# Substitutions in a minibinder against a bacterial 4'-phosphopantetheinyl transferase domain-containing protein

Target sequence: MITGIGIDAVEIERFAAWHTYPEKQLLKILSAEEIAYCKENPRLSAQRFAVRFATREAFFKAWNSAAPEQYIPFLTCCRSLTLKHNSNGAPLLHINWHILGFNSPLFFPLITLTHTNTTAIASVVLQGPMP

Starting minibinder, 67 residues: MKELRFRLIELFNDRTPESTKELKEIVKKAPSLREILVIVEVIYHFDPDSEVYKEALKVKKEFEKKQ

Predicted structure:
């Protein structure tokens, strides 16, 4: 059962300088694994950062739809997430539920991503509740 | 509130005299309790020991007195 949905678009150019920021600052928003991936290819760095920020915004919207009684600050949501890819290259959203204040998963996340030359877009679906 | 959160994040990452000035103006000119709560939340995550955080808490208290 779909319980929450969110979508967000961000301008890629706003992330052009993110590769220059100290890791300590970036860790307030992204996981260490994500930061390494975003910096791995300088030509794609801004796009990779933008997609991961759009993911956070989309997740936050999906969360506020799925669990309106359970407010969680935006940056806490950000730190709970890691965007990964499965063996087929499809995006996989990992949630650290303990960071969100839960002992076990509440929802199963689905994510899709796209971009143009200028815009990164993420859509997040939260399925649940988990048995 | 997305643009407010994003601008605050940009200002903390930029760390120039100009970005610091803009951050202080955003705190000083917060138009409502709703905006100052978002401002306090973001600054707490980036720099809870900062003077700008202390100022944001003062502005928040001023709005709370108006309730």
């Amino acid at each position: 059962m779909i319980t929450g949905i969110g979508i967000d678009a961000v301008e890629i150019e706003r992330f052009a300088a993110w590769h220059t920021y100290p890791e300590k600052q970036l860790l307030k928003i992204l996981s260490a694994e994500e930061i390494a991936y975003c910096k791995e290819n300088p030509r794609l760095s801004a796009q990779r950062f933008a997609v991961r920020f759009a993911t956070r915004e989309a997740f936050f919207k999906a969360w506020n739809s799925a669990a309106p009684e359970q407010y969680i600050p935006f940056l806490t949501c950000c730190r709970s997430l890691t965007l990964k890819h499965n063996s087929n290259g499809a995006p996989l959203l990992h949630i650290n539920w303990h960071i969100l204040g839960f002992n076990s998963p509440l929802f199963f996340p689905l994510i899709t991503l796209t971009h143009t030359n200028t815009t990164a877009i993420a859509s997040v679906v939260l399925q649940g509740p988990m048995p | 509130m997305k643009e407010l959160r994003f601008r605050l994040i940009e200002l903390f990452n930029d760390r120039t005299p100009e970005s610091t000035k803009e951050l202080k103006e955003i705190v000083k000119k917060a138009p409502s309790l709703r905006e100052i709560l978002v401002i306090v939340e973001v600054i707490y995550h980036f720099d809870p020991d900062s003077e700008v955080y202390k100022e944001a808490l003062k502005v928040k208290k001023e709005f709370e007195k108006k309730q």

The site on the target was mostly helical, combining hydrophobic residues (Phe15, Ile29, Phe53, Phe74, Leu75) with charged ones (Asp8, Arg14, Lys28, Glu57). From binder helix 1, Phe6 and Ile9 made nonpolar contacts, while Lys2, Glu3, Arg5 and Glu10 formed salt bridges. Binder helix 3 placed Glu41, Val42, His45 and Phe46 along the target segment from Tyr71 to Thr76.

All structures and outcomes here were predicted computationally, and none has been tested by experiment. Each variant was made from, and compared with, the best binder so far, called the parent.

## F6W+E41D

In the F6W+E41D variant, predicted recognition of the target was poorer than in the parent. Trp6 kept the contacts with target Arg14, Phe15 and Phe53 and added Val10. The shorter Asp41, however, lost the hydrogen bonds to target Tyr71 and the Phe74 backbone, a plausible cause of the decline.

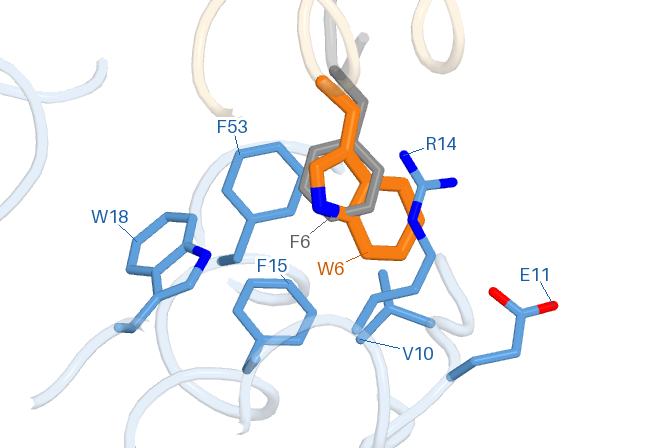
F6W, with the old side chain in gray, the new one in orange, and target residues including Arg14, Phe15 and Phe53 in blue. These views use one predicted model apiece and draw its polar contacts as dashes; the text goes by what most predictions agree on, which may be fewer bonds.

## H45F

With H45F, predicted binding persisted essentially unchanged. Phenylalanine gave up the histidine's hydrogen bond to target Thr76 but lay against Pro73, Leu75 and Thr76, so nonpolar contact may have compensated. The parent was retained.

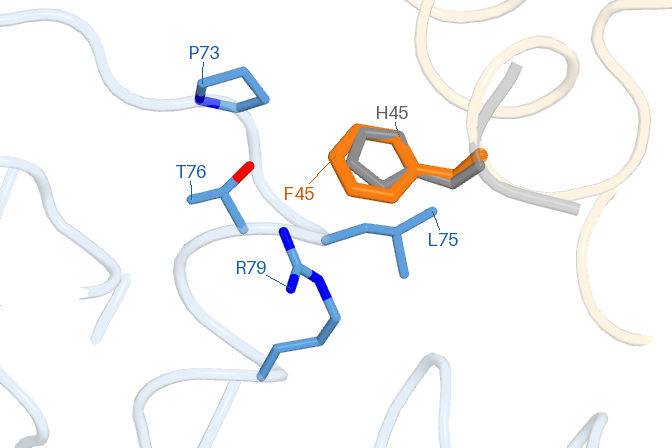
H45F beside target Pro73, Leu75, Thr76 and Arg79.

## K2R+F6W

The prediction for K2R+F6W was that binding stayed flat. Arg2 preserved the salt bridge to target Asp8 but approached the like charge of Lys61. Trp6 again reached target Val10, while binder Ile9 lost contact with target Trp18 and Ile29. Neither substitution was kept.

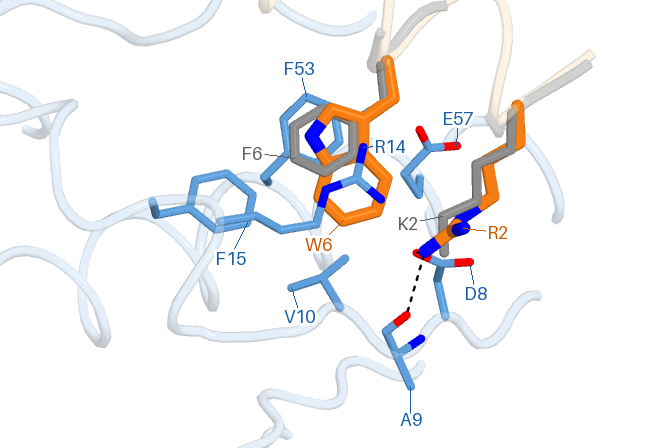
K2R+F6W with target Asp8, Val10, Arg14, Phe53 and Glu57.

## H45W

Compared with the parent, the H45W variant was predicted to bind more weakly. The indole reached target Arg79 but made no hydrogen bond to Thr76, and binder Glu41 lost its bond to the target Phe74 backbone. Since phenylalanine had been tolerated without the Thr76 bond, bulk was the likelier problem.

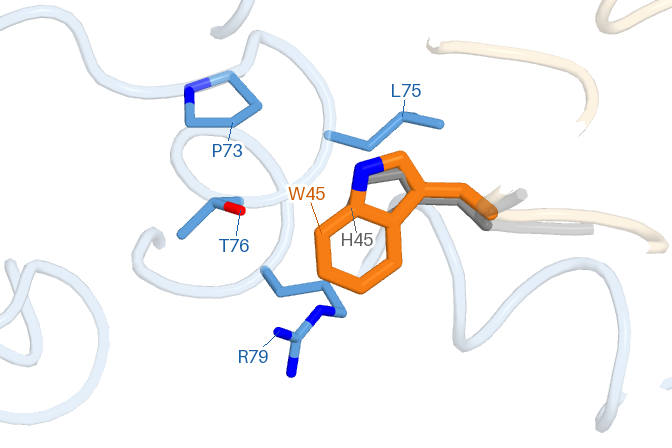
H45W among target Pro73, Leu75, Thr76 and Arg79.

## N13Q

Following N13Q, the binder was predicted to hold the target more strongly. Near the end of helix 1, Asn13 had touched only target Tyr21. Glutamine, one methylene longer, also reached Gln25, and binder Asp14 settled against target Tyr21. This broader contact may explain the gain, and the variant became the parent.

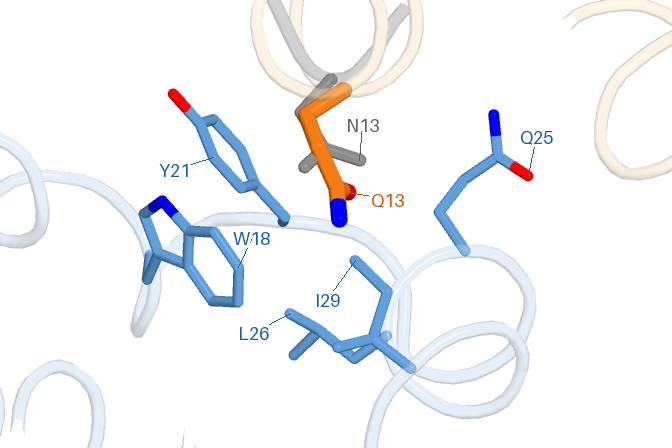
N13Q with target Trp18, Tyr21 and Gln25.

## R5E+Q13M

Against the parent, R5E+Q13M roughly tied on predicted affinity. Glu5 replaced the salt bridge to target Glu57 with a like-charge pairing and lost contact with Phe60. Met13 extended its packing to target Trp18 and Leu26. A loss and a gain may have cancelled, but neither substitution was tested alone, and neither was kept.

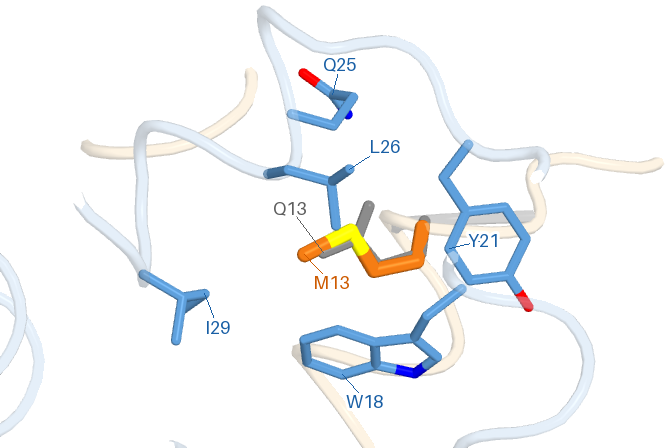
Q13M with target Trp18, Tyr21, Gln25 and Leu26.

## Q13A

In the Q13A variant, modelled recognition improved over the parent. Alanine touched only target Tyr21, giving up Gln25, while binder Ile9 gained contact with target Leu75. A small, helix-favoring residue may have let helix 1 seat better, although size alone cannot explain why glutamine had beaten asparagine. Ala13 was carried forward.

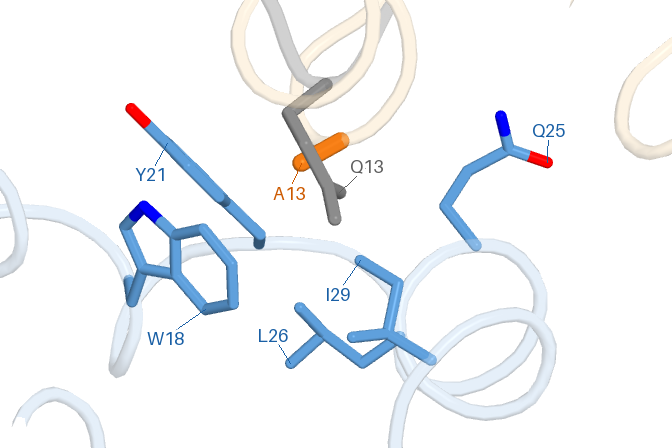
Q13A facing target Tyr21, Gln25 and their neighbors.

## H45D+F46D

With H45D+F46D, predicted binding deteriorated sharply. Asp45 and Asp46 formed salt bridges with target Arg79 and Lys28, respectively. Yet the packing of the two rings against target Ile29, Pro73 and Leu75 disappeared, and binder Ile9 lost target Phe53, Phe74 and Leu75. Ion pairs apparently could not replace this hydrophobic contact.

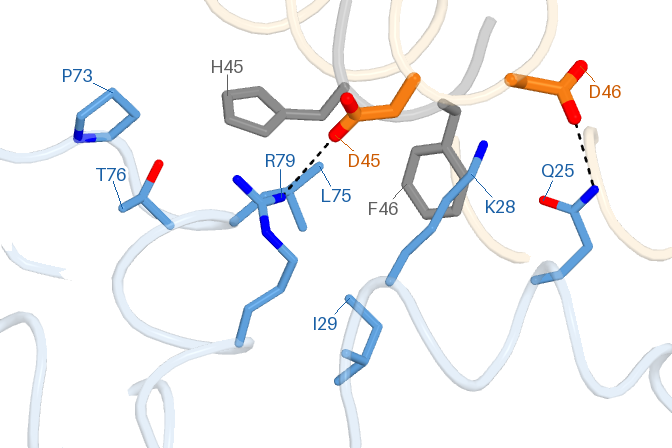
H45D+F46D with target Lys28, Ile29, Leu75 and Arg79.

## F12Y+F46E

For F12Y+F46E, computed binding was far down. The variant could not be placed reliably on the target, so its contacts offer no explanation. In the parent, Phe46 covered target Ile29 and Leu75, where a carboxylate would probably be unfavorable, but Tyr12 in helix 1 may also have contributed.

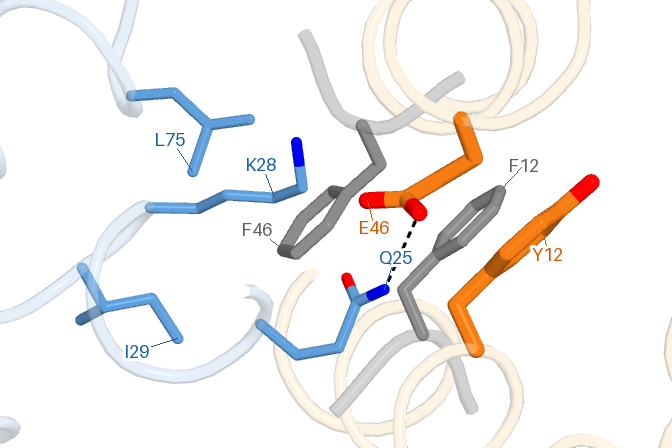
F12Y+F46E with target Gln25, Lys28, Ile29 and Leu75.

## D14K+R15N

Compared with the parent, the D14K+R15N variant was predicted to bind more tightly. Lys14 rested on target Tyr21, as aspartate had. In the following loop, Asn15 met target Gln25, whereas arginine had lacked a stable partner. Binder Lys2 lost its hydrogen bond to the target Ala9 backbone. Both substitutions were carried forward, their separate effects unknown.

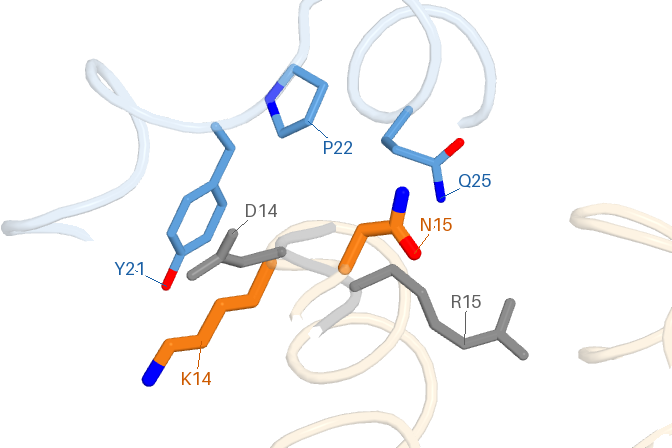
D14K+R15N beside target Tyr21, Pro22 and Gln25.

## R5Y+N15Y

Following R5Y+N15Y, the design was expected to bind much more weakly. No dependable arrangement of the complex emerged. Tyrosine could not reproduce the salt bridge from binder Arg5 to target Glu57, but the R5E variant had lost that too without declining, so the added rings may have mattered more.

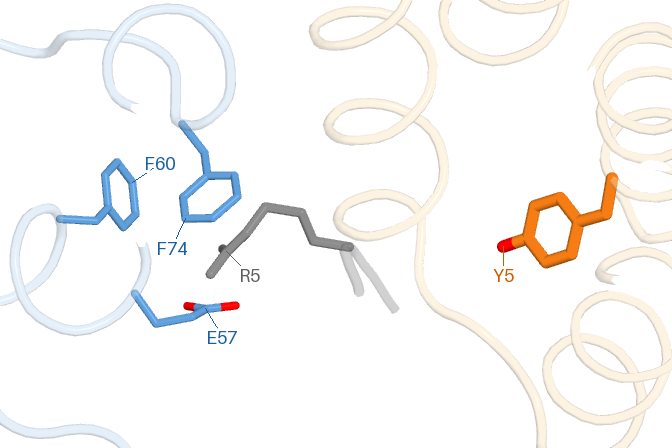
R5Y, overlaid on the parent's pose, with target Glu57, Phe60 and Phe74.

## A13E+N15D

Against the parent, A13E+N15D lost heavily on predicted affinity. Glu13 reached target Trp18, Tyr21, Gln25 and Leu26 and hydrogen-bonded to the Leu26 backbone, while Asp15 only grazed target Pro22 and Gln25. Stripping water from a carboxylate among largely nonpolar neighbors may have cost more than the new contacts returned.

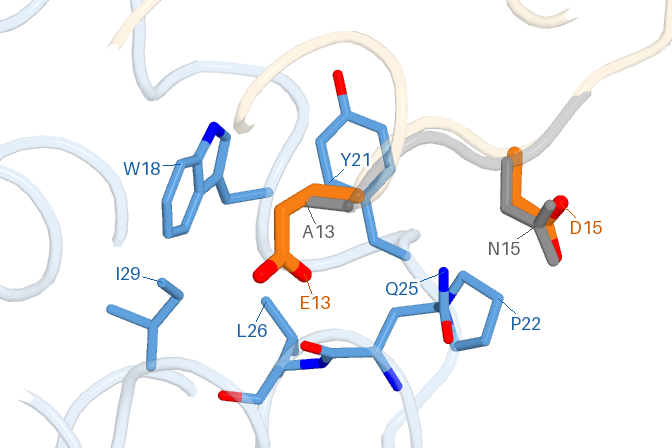
A13E+N15D with target Trp18, Tyr21, Pro22, Gln25 and Leu26.

## K14A

In the K14A variant, predicted recognition about equalled that of the parent. Alanine still touched target Tyr21, suggesting that this contact needed neither the length nor the charge of lysine. The parent kept Lys14.

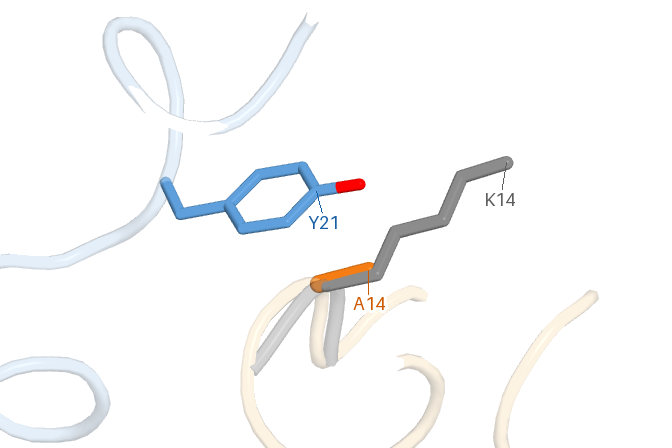
K14A next to target Tyr21.

## F12L+P31K

With F12L+P31K, predicted binding improved. Leu12, like phenylalanine, hydrogen-bonded to target Gln25 through its own backbone, and binder loop position 31 had no persistent target contact before or after. The contacts therefore do not explain the gain. This variant became the parent.

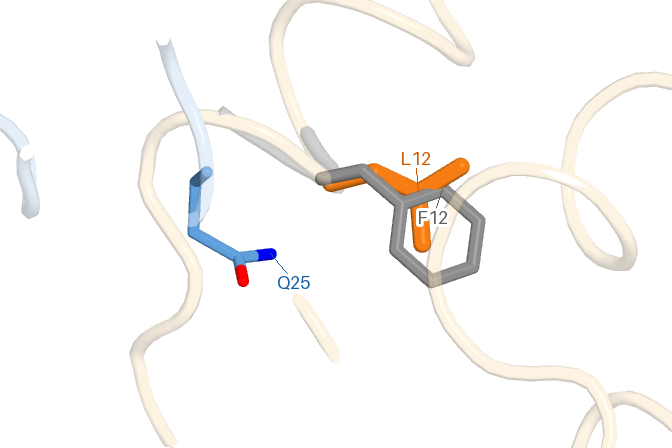
F12L next to target Gln25.

## F6Y+E41D

For F6Y+E41D, computed binding was down. Tyr6 kept the ring's packing and added a hydrogen bond to the backbone of target Arg14, but binder Glu10 lost its salt bridge to that residue. Asp41 lost target Tyr71 and scarcely reached Pro73. Both variants containing E41D had now declined, which suggests, without isolating it, that glutamate's reach mattered.

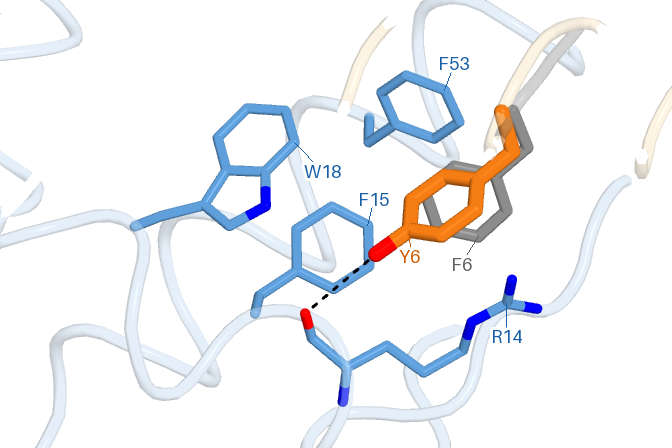
F6Y among target Arg14, Phe15, Trp18 and Phe53.

## R5F+E10Y

Compared with the parent, R5F+E10Y was predicted to bind far more weakly. The two positions lost their salt bridges to target Glu57 and Arg14. Phe5 lay against target Phe53, Phe74 and Leu75, apparently displacing binder Ile9 from the first two, while Tyr10 merely brushed target Tyr21. The rings seem to have returned little for the charges removed.

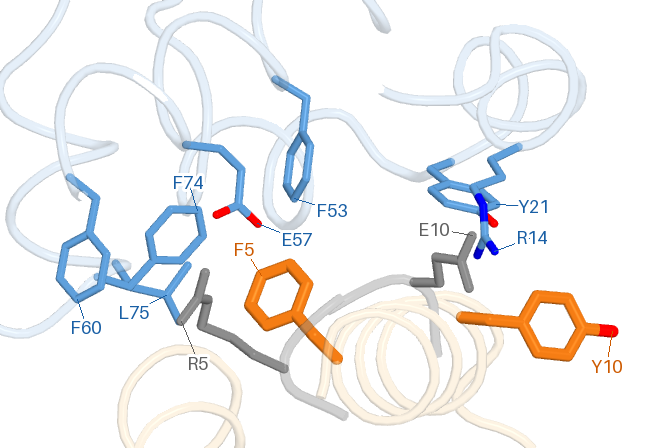
R5F+E10Y with target Arg14, Tyr21, Phe53, Glu57 and Phe74.

## A13Q+N15Q

Following A13Q+N15Q, modelled binding was much weaker. Both glutamines touched target Gln25, and contacts shifted along helix 1: binder Ile9 exchanged target Phe74 for Trp18, and binder Glu10 traded its salt bridge with target Arg14 for a hydrogen bond to Trp18. Two longer side chains may have nudged the helix out of position.

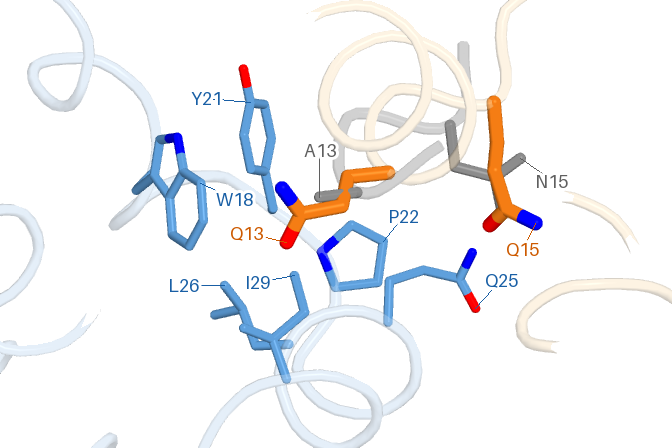
A13Q+N15Q with target Trp18, Tyr21, Pro22 and Gln25.

## A13L

Against the parent, A13L lost on predicted affinity. Leucine added contacts with target Trp18, Gln25, Leu26 and Ile29, but binder Ile9, Asn15 and Glu41 lost their packing against target Leu75, Gln25 and Tyr71, respectively. Filling this space apparently disturbed the fit elsewhere, and Ala13 stayed.

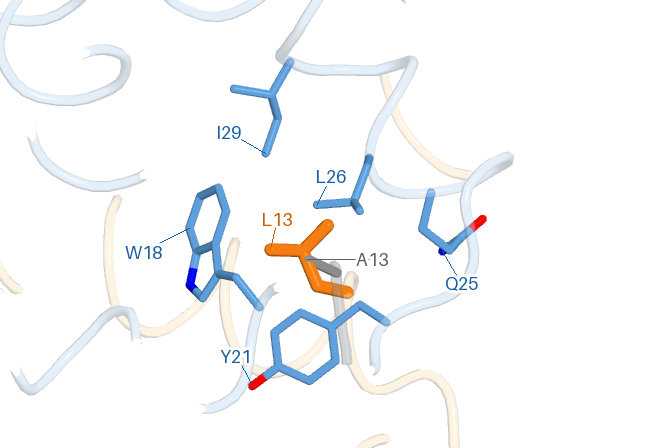
A13L among target Trp18, Tyr21, Gln25, Leu26 and Ile29.

## The combined design: F12L+N13A+D14K+R15N+P31K

The best design overall was the F12L+P31K variant, which inherited Ala13, Lys14 and Asn15. Its interface was modelled with confidence, and its predicted binding was far better than that of the starting design.

Final sequence: MKELRFRLIELLAKNTPESTKELKEIVKKAKSLREILVIVEVIYHFDPDSEVYKEALKVKKEFEKKQ

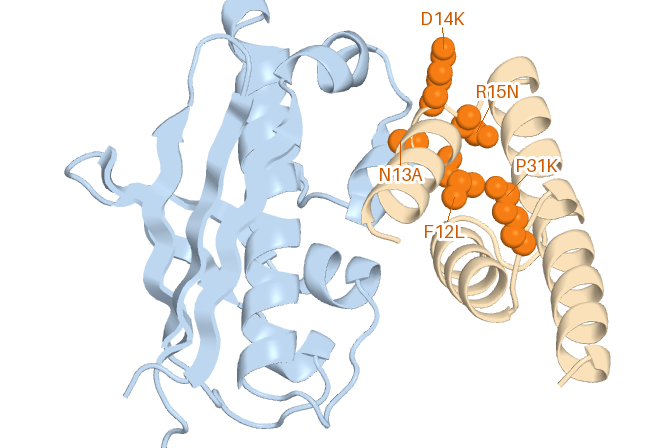
The final complex, with the target in pale blue, the binder in pale orange, and side chains that differ from the start as orange spheres.

## What the target wants from a binder

The predictions favor a hydrophobic center made of binder Phe6, Ile9, Val42 and Phe46, covering target Phe15, Ile29, Phe53, Phe74 and Leu75. Around it, binder Lys2 and Arg5 paired with target Asp8 and Glu57, and binder Glu3 and Glu10 with target Arg14. Binder position 41 appeared to need glutamate's length to reach target Tyr71, while position 45 accepted histidine or phenylalanine.

Where helix 1 ends, beside target Tyr21 and Gln25, the predictions favor alanine at binder position 13 and accept lysine or alanine at 14. Asn15, Leu12 and Lys31 were favored only as members of paired substitutions.

The predictions argue against binder Trp45 and Leu13 and, on evidence from pairs alone, against acidic residues at 46, aromatic rings at 5, aspartate at 41, and acids or glutamines at both 13 and 15. Extra contacts at one position were a poor guide when they came at the expense of the rest of the interface.